A binder for this site on an SCP domain-containing protein from the hookworm Necator americanus faced a mixed chemical problem: acidic side chains lay among greasy helical surfaces and loops with exposed backbone. A nanobody had to accommodate charge, grease and hydrogen bonding together.

Target sequence: MLVLLILCHLSTTSLSEEYYDVHYCDIMGYLDSKIKKPLQKAIKARVNATLLSYDCFLEDAAGADFINSKQHLSWDSIRPPVLRDAEEQRYEEVAGGVPLFYADDTVILEFVERAAKEWEEYLKTLKLTHYYGCNYDNRMKDGTYKDILVCLFSK

Starting nanobody: EVQLVESGGGLVQPGGSLRLSCAASGRTFRTFFMGWFRQAPGQEREFVALIYWRRGILDYSDSAKGRFTISRDNAKNTVYLQMNSLKPEDTGVYFCAALSKGPRWSLYWGQGTQVTVSS

In silico complex, binder last:
Amino acid sequence: MLVLLILCHLSTTSLSEEYYDVHYCDIMGYLDSKIKKPLQKAIKARVNATLLSYDCFLEDAAGADFINSKQHLSWDSIRPPVLRDAEEQRYEEVAGGVPLFYADDTVILEFVERAAKEWEEYLKTLKLTHYYGCNYDNRMKDGTYKDILVCLFSK
Amino acid sequence: EVQLVESGGGLVQPGGSLRLSCAASGRTFRTFFMGWFRQAPGQEREFVALIYWRRGILDYSDSAKGRFTISRDNAKNTVYLQMNSLKPEDTGVYFCAALSKGPRWSLYWGQGTQVTVSS
């Protein structure tokens, strides 16, 4: 298969056979659109003339980075080898124990803008075509809840 | 929730072969990888082999490369580990693992199957 076509994504159509990397972020397990949409806008506003494409495999890899290392694994990274050189941008701030996608849109927008602003110098370095994917978690870390946003960038 | 059931372990002589199976069942969620870790007494669980589900990317530890092969059967939701040229240092409990997304990303483990390589 294919191919696809979900018009809510925009604009890739059909099918280019890779249109599915954008549409393949199906309903289950993807980054919540309340966070994803304003985040993509905030990031795009800060890149120079770079073709930046969202990638659902990178979104999943960013989500996997939230696995608790206390599982006594002798394995330093759960990223596949092809993504181990992907560049990471991470933003954390103290939070309550309630995920941001339950917050008002303004609170969500301000959060993603703070993250994108912190990454601004990095985002300006993107001069060529890049792919990226992001994920979010609200979790206990160092004795307090944190809102954590991670994006992975690859050429 | 995902449940993982391993089988295929046993006692084998050095140089021998074993084929491990891991059947996944339960609520289907987005899966990032499935694969195998192993643990000898007193040691941390050690990475052996993974298959990244979306793209079919395979990854092997240095100790597994060239001797072990991970594969999958999507119709059966099953992952296999073919282990050839087994050595005494391969002895341990082999655990199937799956990283899947439900409300949160979670790492699921089977109960393990014993592999013993001894004369």

Nothing here was measured: the structures were modelled, and the effects on binding were predicted from them. Numbering runs sequentially along each chain, without an antibody scheme. Substituted residues always belong to the nanobody, and the residues they touch to the target. Each variant was built on the best design so far, called the reference.

The first variant had leucine in place of both Phe32 and Tyr52. Phe32 had lain against target Phe57, Asp60, Ala61, Ala64 and Pro80, while Tyr52 hydrogen-bonded to the backbone of Ile78 and Arg79. The prediction was a probable impairment. No reliable pose emerged, perhaps because two broad rings were lost together.

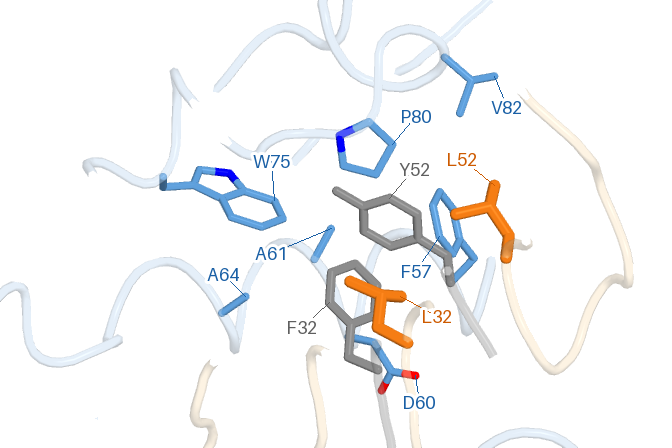
Leucine in place of Phe32 and Tyr52 near target Phe57 and Pro80, with old side chains gray, new ones orange and target residues blue. In every panel, a dashed line is a polar contact in that particular model; the discussion ignores those that don't recur across predictions.

Next came lysine in place of Arg30, isoleucine in place of Phe32 and tyrosine in place of Arg55. The arginines had paired with target Asp60 and Asp55 respectively, flanking Phe32's helical contacts. Predicted binding rose, and this became the reference. The pose shifted: Lys30 and Ile32 met target Tyr30, while Tyr55 packed against Cys56 and Phe57 and hydrogen-bonded to Tyr24's backbone. Packing may have outweighed the lost salt bridges, though no substitution was isolated.

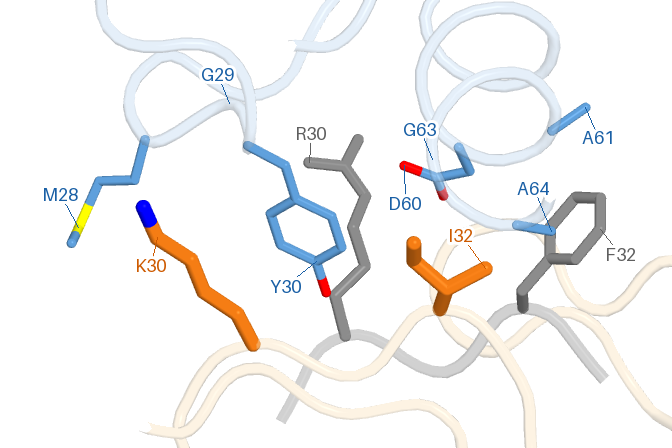
Isoleucine in place of Phe32 and lysine in place of Arg30, near target Tyr30 and Asp60.

Asparagine in place of Thr31, a backbone partner of target Tyr30, came with aspartate in place of Tyr52, which touched Phe57 and Pro80. Modelled binding was weaker than the reference's. The pose moved, Asn31 had no stable contact, and Asp52 sat near target Asp60, where like charges probably repelled.

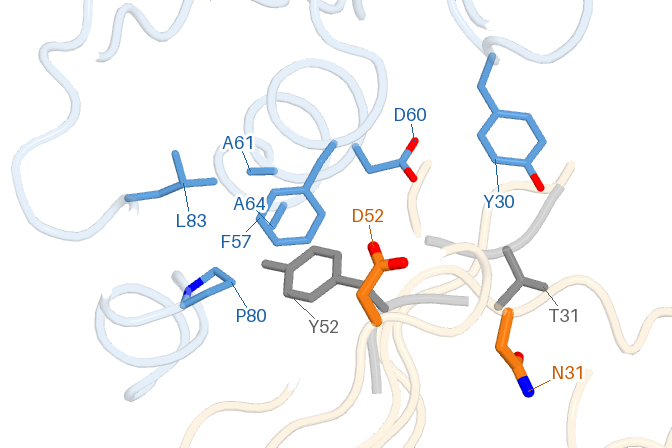
Aspartate in place of Tyr52 and asparagine in place of Thr31, with target Tyr30, Phe57 and Asp60.

Another variant carried leucine in place of Tyr55, the partner of target Tyr24, and tyrosine in place of Leu107, which touched Ile67 and Leu73. The computed consequence for complex formation was a loss. Leu55 kept its packing but had no hydroxyl for the hydrogen bond, and Tyr107 lost Leu73. Either could have mattered.

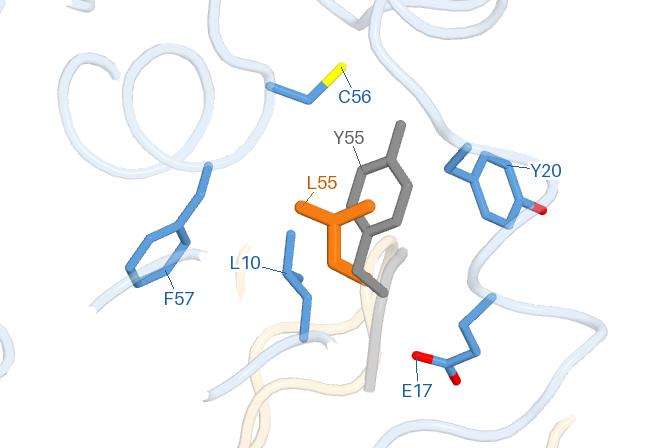
Leucine in place of Tyr55 near target Cys56 and Phe57, with the old binder laid onto the new pose.

Glutamine in place of Leu50, valine in place of Arg54 and arginine in place of Lys101 followed. Leu50 had touched target Ile78, Arg54 had paired with Glu59 and Asp60, and Lys101 had grazed Asp137. This looked like a worse binder in the model. In a shifted pose, Gln50 made little contact, Val54 met Ile27 and Met28, and Arg101 met Gly29. Leaving the acids without their partner was a plausible cost.

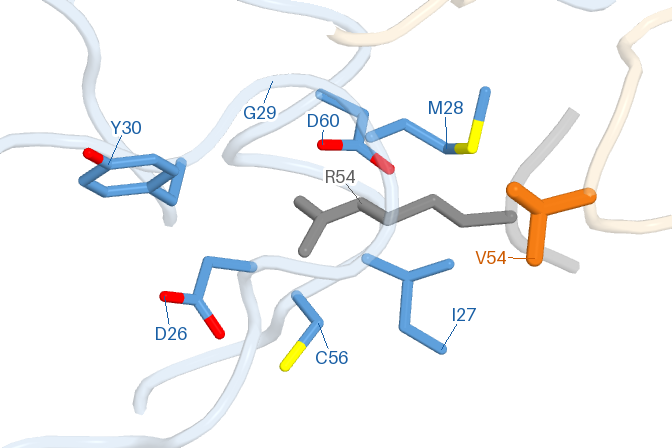
Valine in place of Arg54, with target Ile27, Met28 and Asp60.

Asparagine in place of Lys30 and arginine in place of Tyr55 altered the residues lying against target Tyr30 and Phe57 respectively. The prediction was a severe impairment. Without a dependable pose, the cause stayed unclear, especially as the starting design had accommodated Arg55.

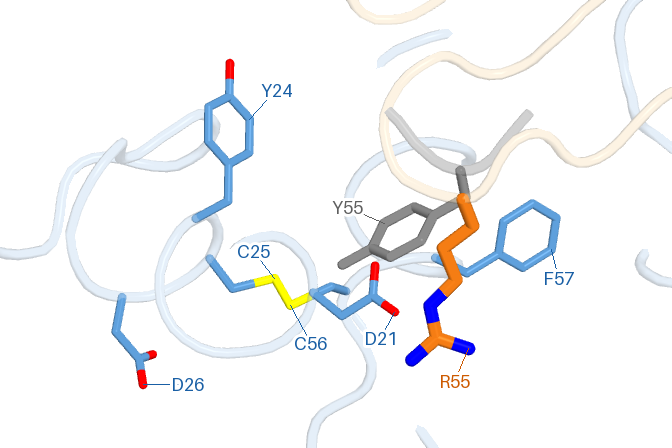
Arginine in place of Tyr55, near target Tyr24, Cys56 and Phe57.

Histidine in place of Thr31, the backbone partner of target Tyr30, was combined with asparagine in place of Asp59, which touched Pro80. The pair appeared to boost computed binding and was carried forward. His31 kept the backbone bond, while Asn59 added hydrogen bonds to the backbone of target Ile78 and Arg79. A neutral amide may have suited that loop better than an acid, although nanobody Tyr55 lost its hydrogen bond.

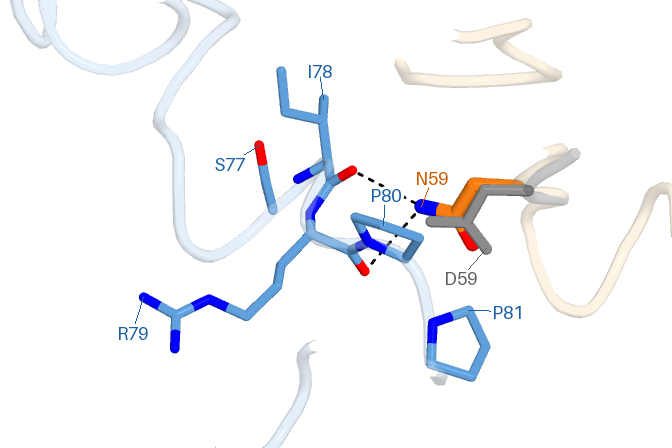
Asparagine in place of Asp59, beside target Ile78, Arg79 and Pro80.

Then came phenylalanine in place of both Leu50 and Trp105, with threonine in place of Tyr55. Leu50 had touched target Ile78, and Tyr55 had touched Cys56 and Phe57. Trp105, in CDR3, had packed against Tyr30, Phe66 and Asp137, with backbone bonds to Asp137 and Arg139. Predicted binding fell below the reference's. Phe50 kept Ile78, but Thr55 lost Cys56 and Phe105 lost Tyr30 and Arg139, suggesting that the smaller side chains spanned too little.

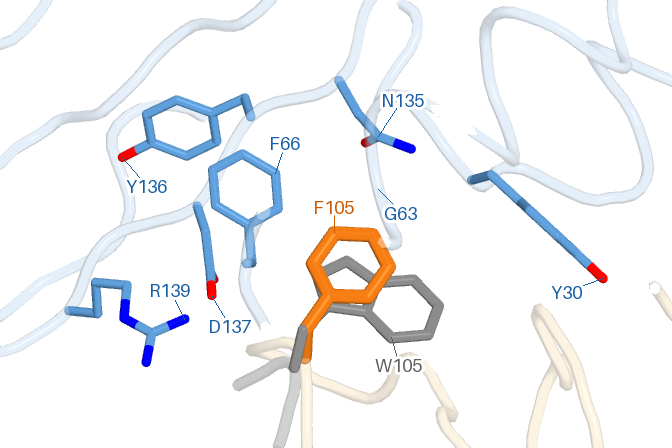
Phenylalanine in place of Trp105, among target Tyr30, Phe66 and Asp137.

Phenylalanine in place of Ile32, arginine in place of Leu50 and isoleucine in place of Leu99 were tried together. Ile32 had touched target Tyr30, Asp60 and Gly63, Leu50 had touched Ile78, and Leu99 had touched Ala64 and Ile67. The modelled consequence was a large loss. Arg50 bonded to Ser77's backbone and Ile99 added Ile78, but the pose shifted and Phe32 returned toward Phe57. Losing the contacts with Tyr30 may have been costly.

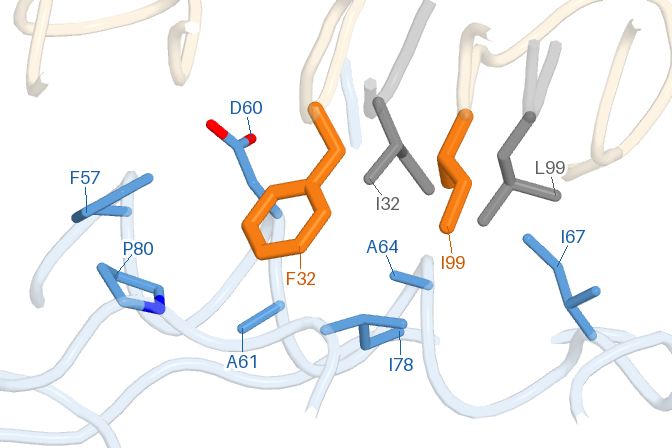
Phenylalanine in place of Ile32 and isoleucine in place of Leu99, with target Phe57, Ala64 and Ile67.

A related variant had phenylalanine in place of both Ile32 and Leu50, the neighbours of target Tyr30 and Ile78. It looked like a far worse binder computationally. No credible pose was found. Each ring had been accommodated before, so any crowding was presumably specific to this combination.

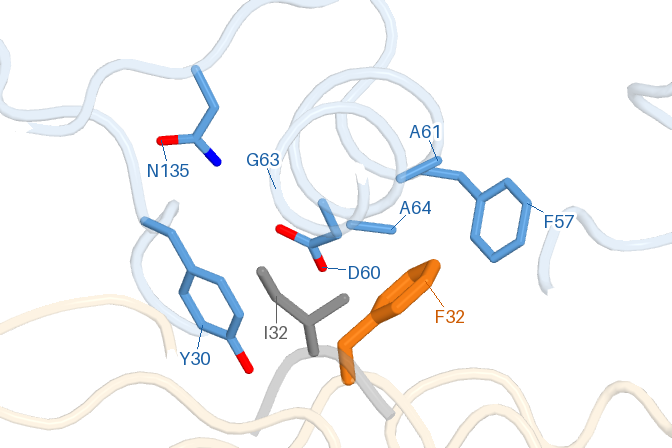
Phenylalanine in place of Ile32, near target Tyr30, Asp60 and Gly63.

Valine in place of Asn59 changed only the residue bonded to the backbone of target Ile78 and Arg79. The prediction was a probable improvement, and this became the reference. Val59 packed against Ile78, Arg79 and Pro80, while nanobody Tyr55 regained its bond to Tyr24 and reached His23. Nonpolar contact apparently served better here than hydrogen bonds, which must compete with water.

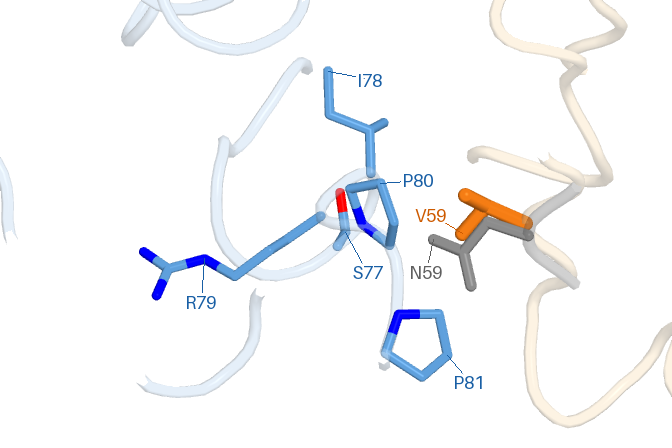
Valine in place of Asn59, against target Ile78, Arg79 and Pro80.

Isoleucine in place of His31, aspartate in place of Val59 and phenylalanine in place of Trp105 altered partners of target Tyr30, the Ile78 loop and Asp137 respectively. Together they appeared to compromise predicted binding badly. Ile31 kept its backbone bond, but Asp59 touched only Pro80 and Pro81, and Phe105 lost Tyr30 and both backbone bonds. Those last two substitutions were the likelier causes.

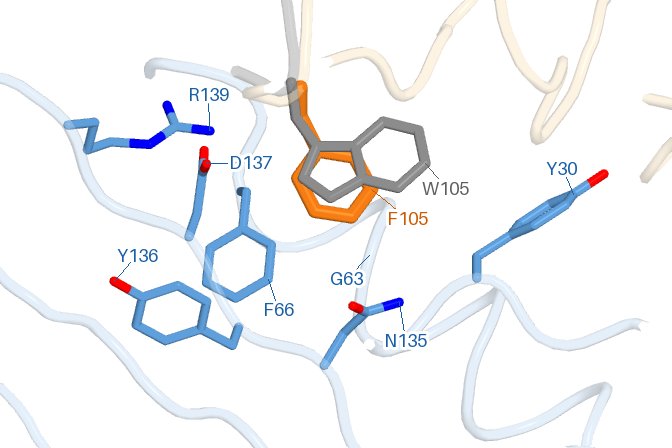
Phenylalanine in place of Trp105, with target Tyr30, Asp137 and Arg139.

Lysine in place of Arg54 accompanied phenylalanine in place of Leu107. Arg54 had bridged target Asp26, Glu59 and Asp60, and Leu107 had touched Ile67, Gln71 and Leu73. Computed binding was much weaker than the reference's. Lys54 reached Met28 but kept only the Asp60 salt bridge, and Phe107 lost Gln71. Arginine's broad guanidinium group probably served the acid cluster better than a single amine.

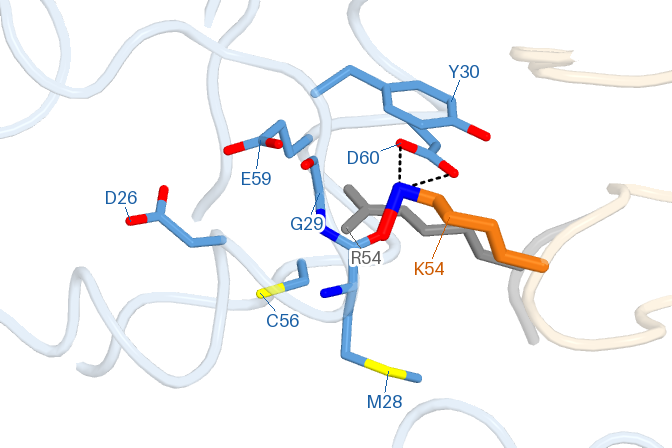
Lysine in place of Arg54, near target Asp26, Glu59 and Asp60.

Tyrosine in place of Leu107 was then tried alone at the patch formed by target Ile67, Gln71 and Leu73. The predicted consequence was a loss. Tyr107 missed Gln71, and nanobody Lys30 and Arg54 lost contacts elsewhere, suggesting that a rigid ring fitted less well than leucine.

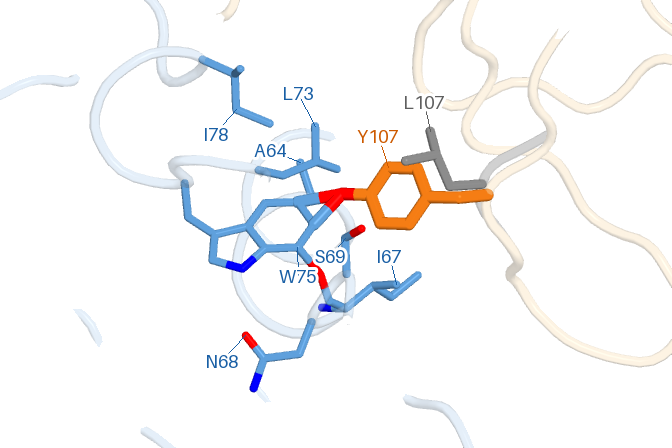
Tyrosine in place of Leu107, beside target Ile67 and Leu73.

Threonine in place of Ile32 changed the CDR1 residue nestled against target Tyr30, Asp60 and Gly63. The variant looked like a far worse binder in the model. Thr32 kept only Asp60, and nanobody Arg54 lost Asp26 and Tyr30. Threonine shares isoleucine's branching but is shorter and polar, so it probably underfilled this spot.

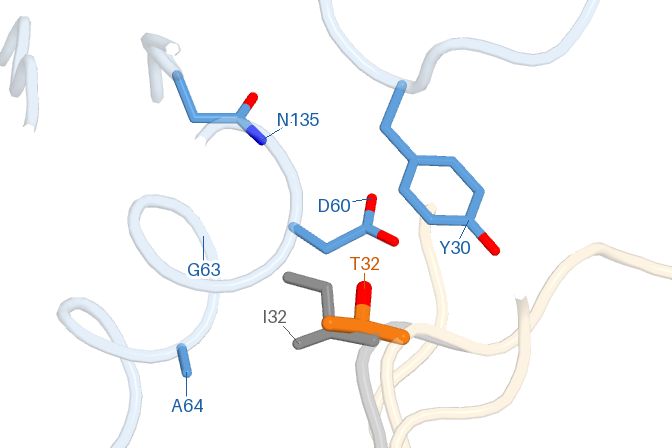
Threonine in place of Ile32, with target Tyr30, Asp60 and Gly63.

Threonine in place of His31 revisited the backbone partner of target Tyr30. The prediction was a probable wash, and the reference stayed. Thr31 kept the bond, which evidently did not require histidine. This hinted that Asn59 had driven the earlier paired gain.

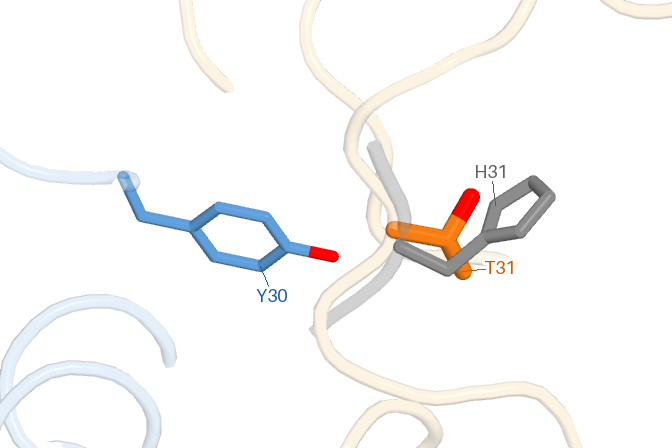
Threonine in place of His31, beside target Tyr30.

Lysine in place of Tyr52 came with histidine in place of Tyr55 and asparagine in place of Lys101. Both tyrosines had packed against target Phe57 and bonded to nearby backbone, while Lys101 only brushed Asp137. The trio appeared to compromise modelled binding severely. No trustworthy pose remained, and losing both tyrosines was a plausible but unisolated cause.

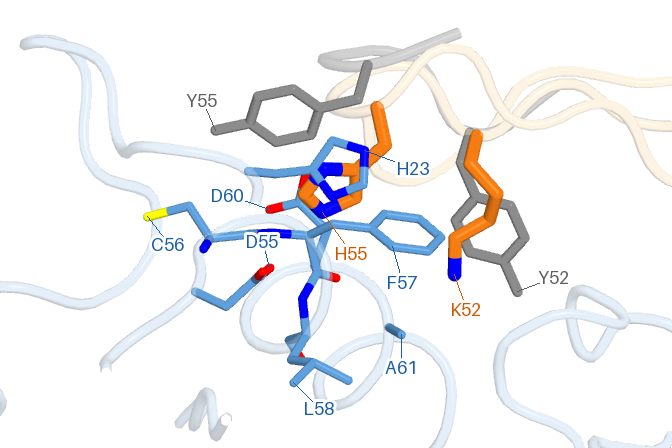
Histidine in place of Tyr55 and lysine in place of Tyr52 near target Cys56 and Phe57, with the variant laid onto the earlier pose.

The best design overall was the variant that introduced Val59, also carrying Lys30, His31, Ile32 and Tyr55. It had a confidently modelled interface and was predicted to bind far better than the start.

Final nanobody: EVQLVESGGGLVQPGGSLRLSCAASGRTFKHIFMGWFRQAPGQEREFVALIYWRYGILVYSDSAKGRFTISRDNAKNTVYLQMNSLKPEDTGVYFCAALSKGPRWSLYWGQGTQVTVSS

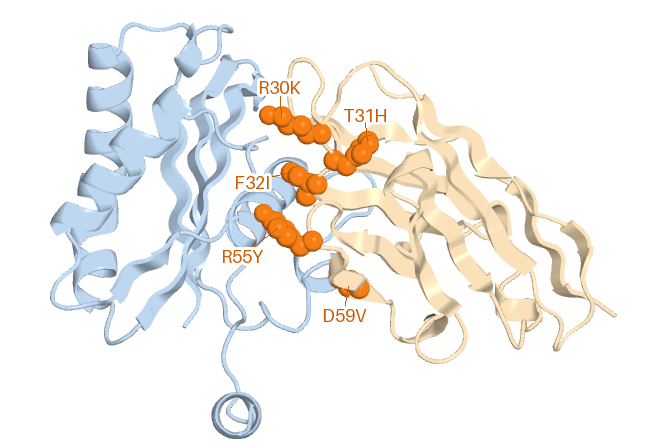
The final complex, with the target pale blue, the binder pale orange and side chains differing from the start as orange spheres.

For this target, the predictions favored well-fitted nonpolar side chains: isoleucine at binder position 32 against target Tyr30 and Gly63, valine at 59 against the Ile78 to Pro80 stretch, and leucine at 107 against Ile67 and Leu73. Each was supported by a single substitution. Combined substitutions pointed less firmly to arginine at 54 for the acid cluster, tyrosines at 52 and 55 around target Phe57, and tryptophan at 105 between Tyr30 and Asp137. Position 31 accepted either histidine or threonine. The predictions argued against a small polar residue at 32, aromatic rings at 107 and, more tentatively, acids at 52 or 59.